Side-chain replacements in a minibinder against an HU protein

The target was an HU family DNA-binding protein from Bacteroidota.

Target sequence: MKNKDLLDEVSKRTGLSQEATSELADRLTALITKHLSLDEPVSIQGFGTFEVKKRKERLSVNPTTGVKWLIPPKWVPSFKVGPTLKEKIKQLNP

Starting minibinder: QNPSPGEIALMKMLETVQRLSEKSPDKGKKLAQPLLKVMMKSLESDEAAFEAMQNFGEKMMEMFDELQ

The two are predicted to dock like this:
């Protein structure tokens, strides 16, 4: 899990150790990544839908040498906020 | 290091808990518990984790409604 400060807050509010919280987070992130990698969106009612989009492979050219390189396809994460959450966020002041 | 799609998803859920906590520490605590349950249920099965995610979403909507 990348953002340890946010996980530390969960650890404090739940009473779990930071190590246990991190291990649980790693398991959940792996589960979500597994489904998204299979092109199976993860939808949370009221919250939104997490999905991935495939960026197509491309050719690139070294302008100095003319050598061509194949840029491989890449999965790009995407989050579609649900209409309910979007409405609630719109009602909050910045 | 690029975060995985799952890490981004968890980060968005964590950020929602944090934003709620900034408005109401009590409501932030109440939303953090369902998120922990999602993480714990992921040890049981994919289906249990997805069910717990729906409960997290429902609790989130309740907490934001109570802010109004």
């Amino acid at each position: 899990m990348k953002n340890k400060d946010l996980l530390d807050e969960v650890s404090k509010r739940t009473g779990l150790s930071q190590e246990a919280t991190s291990e649980l987070a790693d398991r959940l992130t792996a589960l979500i990544t597994k489904h998204l990698s299979l092109d199976e969106p993860v939808s949370i009612q009221g919250f939104g839908t997490f999905e991935v989009k495939k960026r197509k492979e491309r050719l690139s050219v070294n302008p100095t040498t003319g050598v061509k390189w194949l840029i491989p396809p890449k999965w790009v994460p995407s989050f579609k906020v649900g209409p309910t959450l979007k409405e609630k966020i719109k009602q909050l002041n910045p | 290091q690029n975060p995985s799609p799952g890490e981004i998803a968890l980060m968005k859920m964590l950020e929602t808990v944090q934003r709620l906590s900034e408005k109401s520490p009590d409501k932030g605590k109440k939303l953090a518990q369902p998120l922990l349950k999602v993480m714990m249920k992921s040890l049981e099965s994919d289906e249990a984790a997805f069910e717990a995610m729906q409960n997290f979403g429902e609790k989130m909507m309740e907490m934001f409604d109570e802010l109004q």

All structures and binding effects described here came from computation rather than measurement.

Round 1 made two replacements in the binder's third helix, Phe56→Lys and Glu58→Val. They produced much weaker predicted binding than the starting sequence, which remained the working design. Phe56 had rested against target Phe47, while Glu58 only grazed target Gln45. The variant could not be placed reliably on the target. A charge in place of an aromatic ring may have disrupted nonpolar packing, though neither replacement was tested alone.

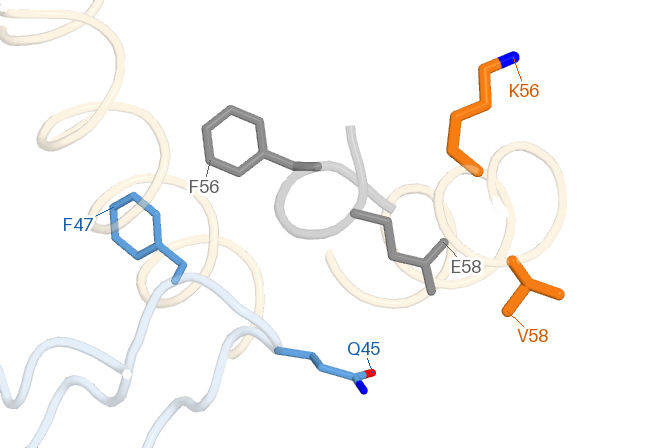
Phe56→Lys and Glu58→Val laid onto the earlier pose near target Gln45 and Phe47, with old side chains gray, new ones orange and target residues blue. Here and below, any dashes link polar atoms that lie close in one sampled model; the description keeps to bonds found in a majority of the models.

Round 2 combined Glu7→Ala and Asp46→Glu, and the variant compared unfavorably with the working design in predicted binding. Glu7, in the first helix, had lain against target Thr29. Asp46, in the third, had formed a salt bridge with target Lys34 and a hydrogen bond with His35, beside Leu31. No dependable pose emerged. Glutamate keeps the charge but carries it farther out, which may have spoiled that geometry.

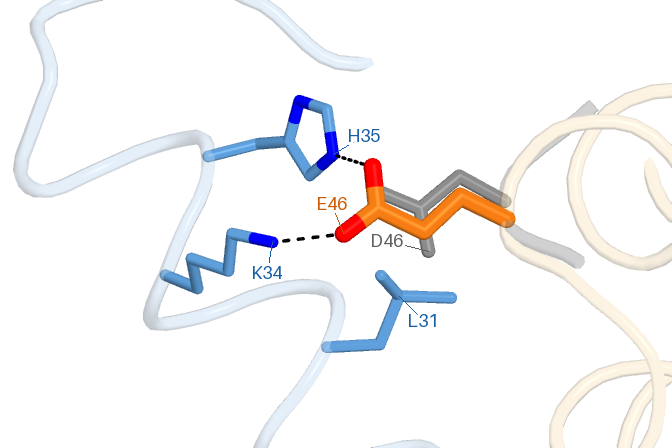
Asp46→Glu with target Leu31, Lys34 and His35.

Once Thr16→Ser and Phe50→Leu were introduced in round 3, the modelled interaction weakened. Binder Thr16, in the first helix, had touched target Phe47, and binder Phe50, in the third, had covered target Leu31, His35 and Val42. The new arrangement was uncertain, but both replacements removed nonpolar bulk, so either could have loosened the fit.

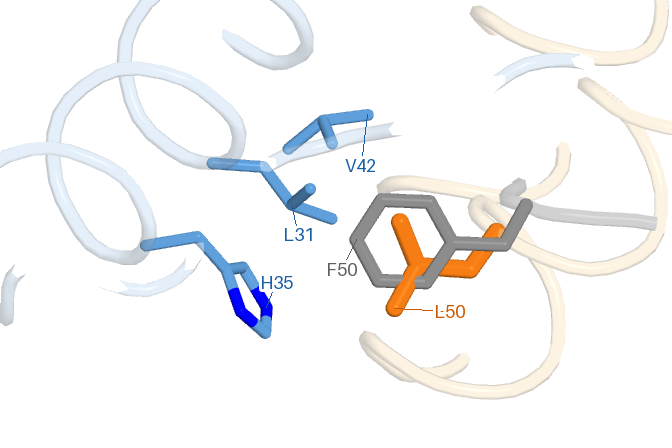
Phe50→Leu with target Leu31, His35 and Val42.

In round 4, Ala9→Gly alone gave far weaker predicted binding. The methyl group of this first-helix alanine had nestled against target Ile32 and Phe50, and without it no reliable complex was found. Glycine leaves that space empty and also favors helices less than alanine does, and both effects may have contributed.

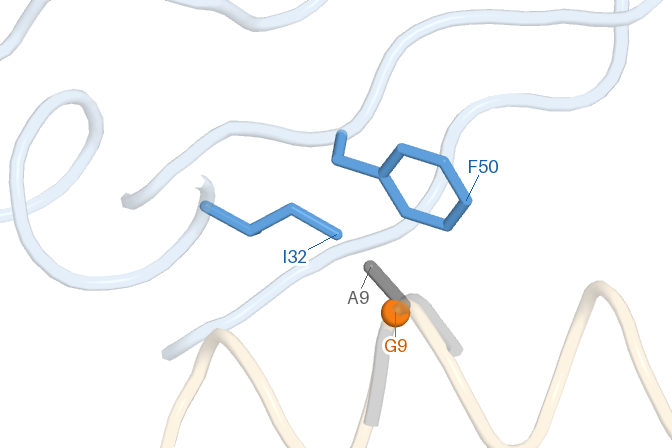
Ala9→Gly with target Ile32 and Phe50.

Round 5 tried the neighboring replacement, Leu10→Ala, which fell far below the working design in computed binding. Leu10 had reached Ala25 and Thr29 on a target helix, and the variant had no well-defined pose. Since alanine suits a helix well, the likelier cause was the loss of leucine's hydrophobic reach.

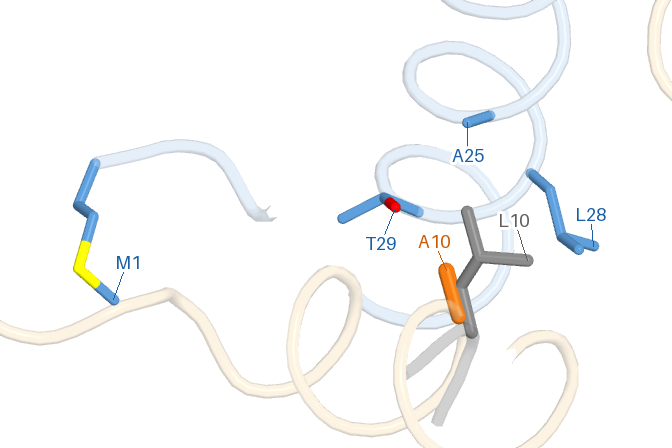
Leu10→Ala with target Met1, Ala25, Leu28 and Thr29.

With Pro5→Gln and Gly6→Ala in round 6, the predicted interaction weakened sharply. At the start of the first helix, Pro5 had sat among target Leu36, Val52 and Pro77, while the backbone of Gly6 hydrogen-bonded to target Thr33. The variant's placement was unresolved. A flexible polar side chain may have suited the nonpolar patch poorly, and even a methyl at position 6 may have crowded the target.

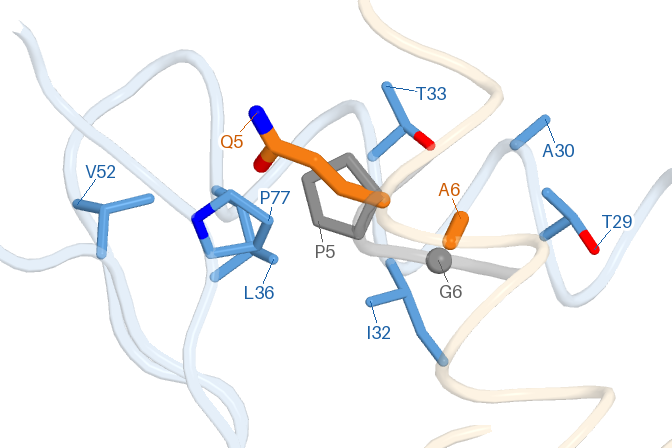
Pro5→Gln and Gly6→Ala with target residues including Thr33, Leu36, Val52 and Pro77.

Round 7 paired Lys12→Phe with Met39→Phe, and the result was much weaker modelled binding. Lys12, in the first helix, had lain against target Phe47 and Phe50. Met39, in the second, had fitted among target Leu24, Ala25 and Leu28. No trustworthy pose showed where the new rings went. Lysine and methionine can bend to follow a surface, and a rigid ring may not have fitted one or both sites.

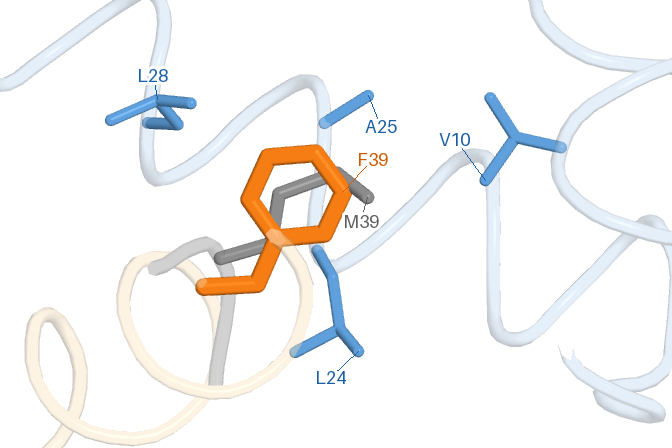
Met39→Phe with target Val10, Leu24, Ala25 and Leu28.

Round 8 made the single replacement Gly6→Gln. Its predicted binding was far poorer than the working design's, and it could not be positioned with confidence. Glycine's lack of a side chain probably let the binder backbone come close enough to hydrogen-bond with target Thr33. That reading also fitted the alanine variant of round 6.

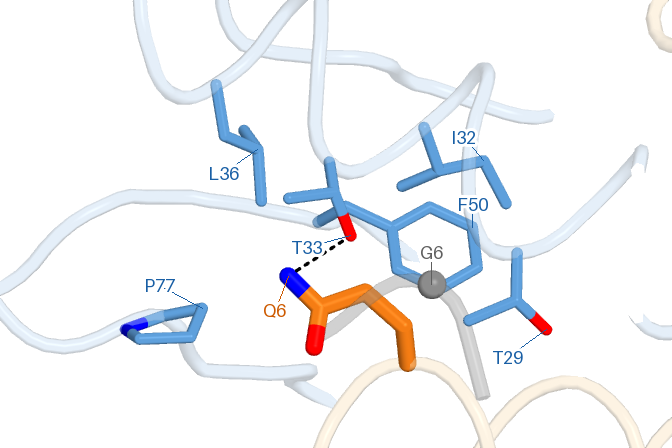
Gly6→Gln with target residues including Thr29, Ile32 and Thr33.

When Met11→Gln and Glu58→Lys were introduced in round 9, the computed interaction strengthened, and the variant became the working design. Met11, in the first helix, had only brushed target Leu6, whereas Gln11 settled against target Asn3, a plausible neighbor for a polar amide. Position 58 went from grazing target Gln45 to having no lasting contact. The new contact might explain the gain, but an indirect effect of the charge reversal could not be excluded.

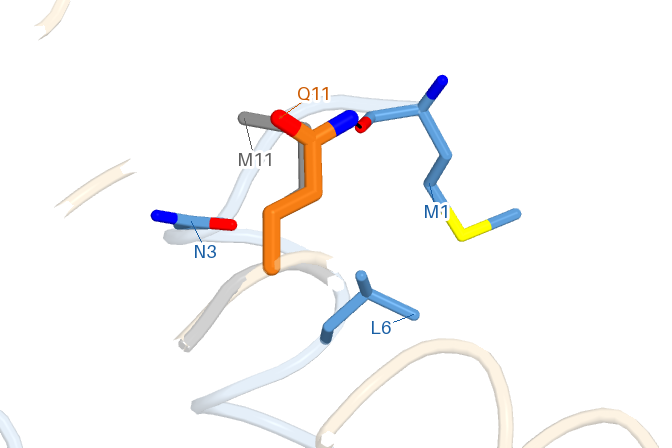
Met11→Gln with target Met1, Asn3 and Leu6.

In round 10, Leu36→Phe and Asp46→Tyr produced far weaker predicted binding, with no credible pose. Binder Leu36, in the second helix, had leaned on target Thr14, and Asp46 had engaged target Lys34 and His35. Tyrosine cannot make the salt bridge, and both replacements added bulk. Together with round 2, this suggested a preference for a short acid at position 46, although both tests included another change.

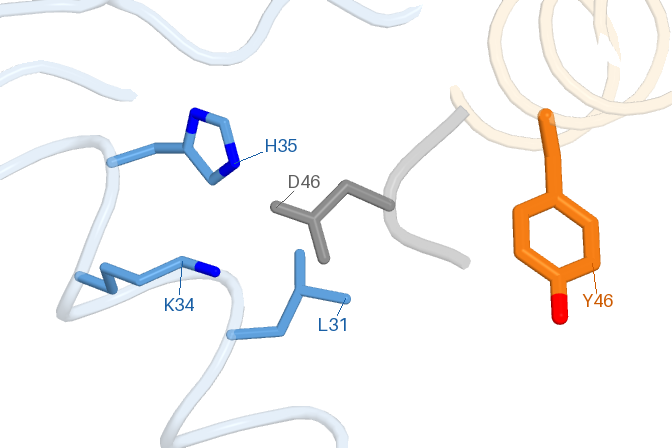
Asp46→Tyr laid onto the earlier pose, with target Leu31, Lys34 and His35.

Round 11 brought Gln33→His and Met40→Lys into the second helix. Predicted binding was about equal to that of the working design, which was retained. His33 touched target Thr14 as the glutamine had, while Lys40 kept little of methionine's contact with target Leu24. These positions appeared tolerant, unless their effects cancelled.

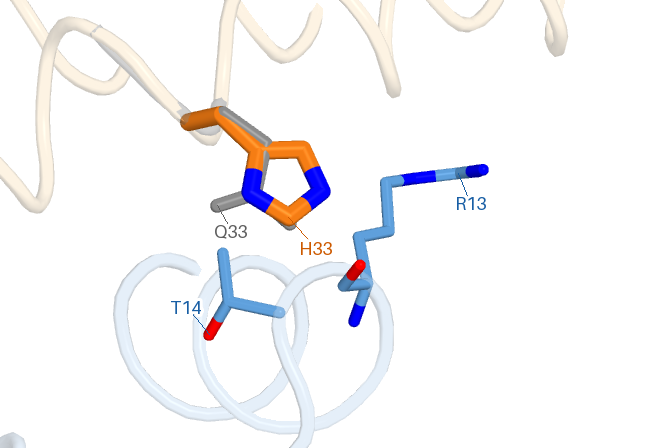
Gln33→His with target Arg13 and Thr14.

After Leu14→Val and Phe56→His in round 12, the modelled interaction weakened greatly and the pose became uncertain. Leu14, in the first helix, had met target Leu6 and Leu7. Valine is shorter and less comfortable in a helix, so it may have fallen short of them. Phe56 had no persistent target contact in this working design, so any cost there may have involved the binder's own fold.

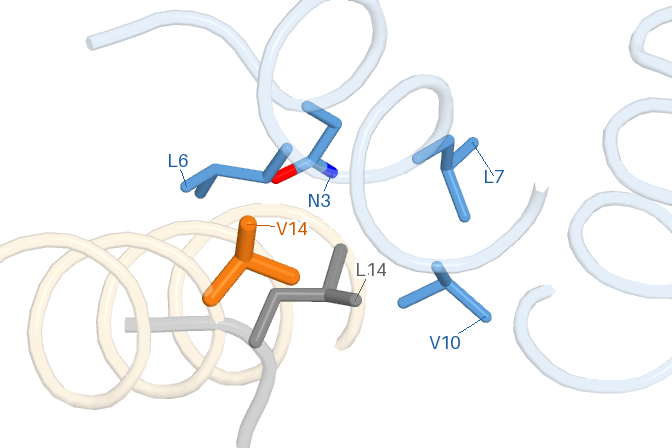
Leu14→Val laid onto the earlier pose, with target Asn3, Leu6, Leu7 and Val10.

Round 13 combined Leu14→Tyr and Ala32→Ile, which yielded tighter predicted binding and a new working design. Tyr14 gave up leucine's contact with target Leu7 but kept Leu6, reached Asp5 and hydrogen-bonded to Glu9. In the second helix, Ala32 had touched only target Arg13, whereas Ile32 also met Glu9 and Val10. Both larger side chains thus covered more of the same target helix, a plausible source of the gain. Elsewhere, binder Pro5, Leu10 and Met13 gained contacts with target Thr33, Leu6 and Ile44, respectively, while binder Met61 left target Thr84.

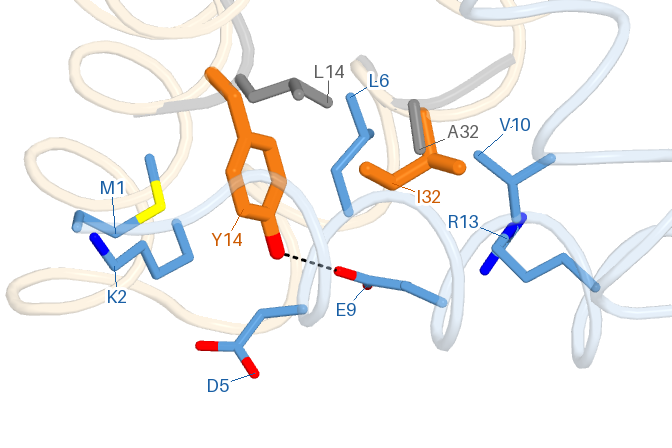
Leu14→Tyr and Ala32→Ile with target residues including Asp5, Leu6, Glu9, Val10 and Arg13.

Round 14 tried Tyr14→Leu with Gln33→His, and computed binding came out below the working design's. Leu14 touched target Asn3 and Leu6 but lost Asp5 and the hydrogen bond to Glu9, and binder Leu10 and Leu35 slipped away from target Leu6. Position 33 barely reached the target with either side chain. Because His33 had appeared tolerable in round 11, losing tyrosine was the likelier cause.

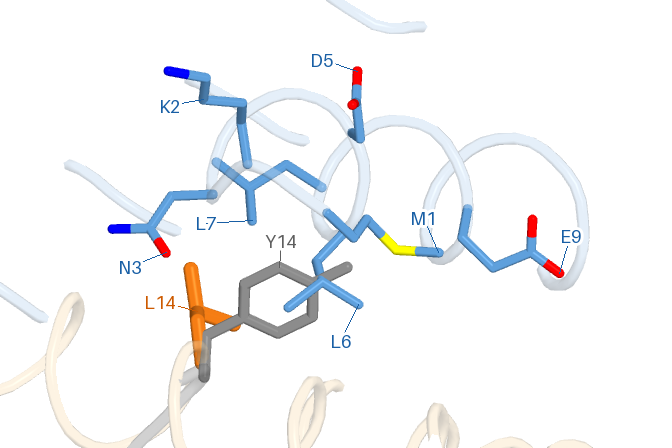
Tyr14→Leu with target residues including Asn3, Asp5, Leu6 and Glu9.

Once Thr16→Arg and Arg19→Pro entered the first helix in round 15, the predicted interaction became much weaker. Arg16 touched target Phe47 and Leu85, as threonine had. Arg19 had skimmed target Ile89, Leu92 and Asn93, and Pro19 skimmed only Leu92. Binder Leu67 gained target Leu92, while binder Pro5 lost target Val52. These modest shifts hardly explained the drop. Proline may have distorted the helix, or arginine's charge may have suited its nonpolar neighbors poorly.

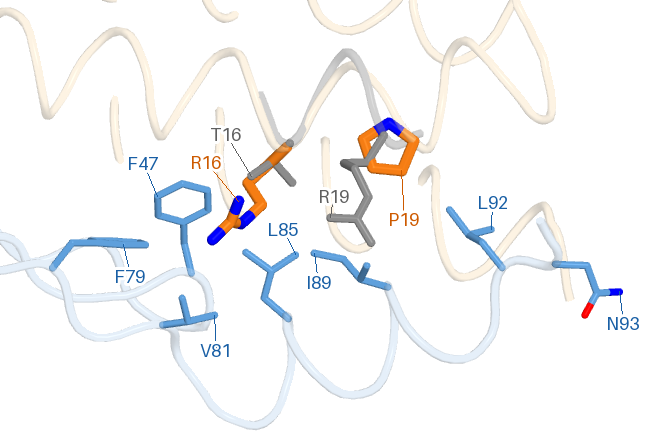
Thr16→Arg and Arg19→Pro with target residues including Phe47, Leu85, Ile89 and Leu92.

In round 16, Lys12→His alone resulted in far weaker modelled binding. Histidine touched target Phe50 and Phe79, just as lysine did in the working design, and binder Met61 and Leu67 even gained contacts with target Gly46 and Leu92. The contacts therefore did not account for the loss. A long, positively charged side chain can interact favorably with aromatic faces, and neither histidine nor the phenylalanine of round 7 would reproduce that well.

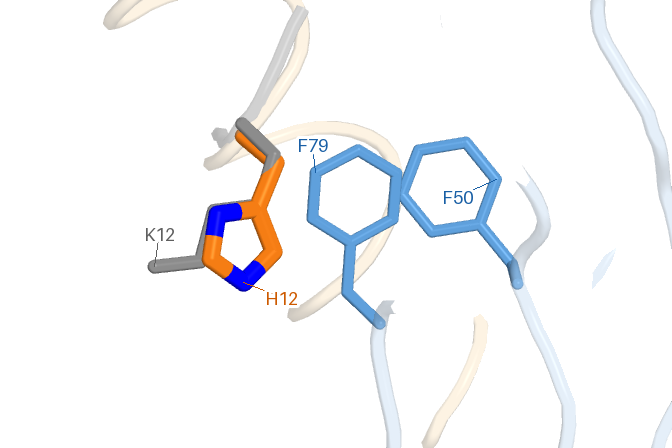
Lys12→His with target Phe50 and Phe79.

Round 17 tested Ile8→Phe in the first helix. It surpassed the working design in predicted binding and was kept. Ile8 had touched only target Pro77, while Phe8 spread across target Phe50, Pro77, Ser78 and Phe79. The broad ring probably filled an aromatic patch on the target's strands that isoleucine had left open. That evidently outweighed binder Pro5 losing target Pro77 and binder Leu35 losing target Leu6.

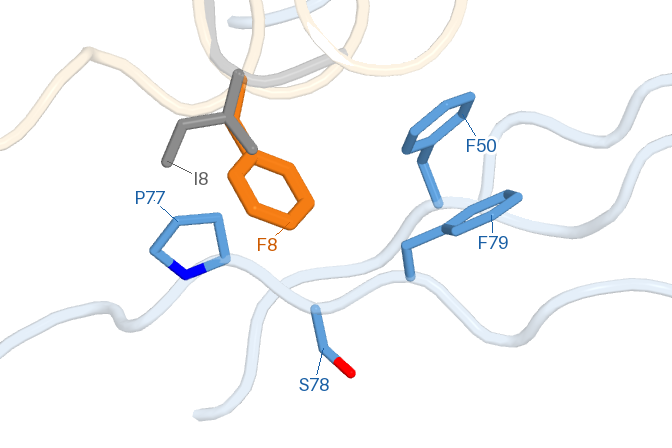
Ile8→Phe with target Phe50, Pro77, Ser78 and Phe79.

This was the best design overall, carrying Ile8→Phe, Met11→Gln, Leu14→Tyr, Ala32→Ile and Glu58→Lys. Its predicted binding was far better than the starting design's, and its interface was modelled with confidence.

Final minibinder: QNPSPGEFALQKMYETVQRLSEKSPDKGKKLIQPLLKVMMKSLESDEAAFEAMQNFGKKMMEMFDELQ

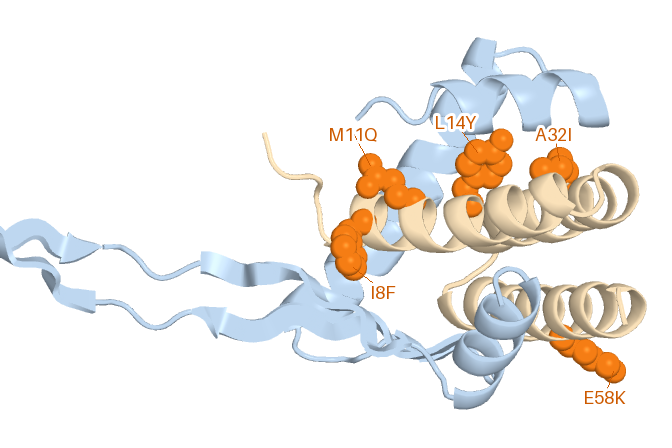
The whole final complex, with the target pale blue, the binder pale orange and side chains that differ from the start as orange spheres.

The predictions favored a closely fitted, largely nonpolar first helix, where single replacements gave the clearest evidence. Binder position 6 preferred glycine beside target Thr33, position 8 an aromatic ring against target Phe50, Pro77 and Phe79, position 9 a methyl group, position 10 a substantial hydrophobic side chain, and position 12 lysine beside the target's aromatic rings. Paired replacements supported Tyr14 and Ile32 along the target helix bearing Leu6, Glu9 and Arg13, with Gln11 and Lys58 accepted together.

With less certainty, the predictions favored keeping binder Pro5, Thr16, Leu36, Met39, Phe50 and Phe56, along with Asp46 opposite target Lys34 and His35. Binder Met53, Met60 and Phe64 also lay on hydrophobic target residues, and Asp65 paired with target Lys88, but these were never varied. The changes to avoid were adding a side chain at position 6, trimming well-packed nonpolar groups, exchanging Lys12 for a ring and, probably, putting proline in mid-helix. Added bulk was favored only where the target seemed to have uncovered surface to receive it.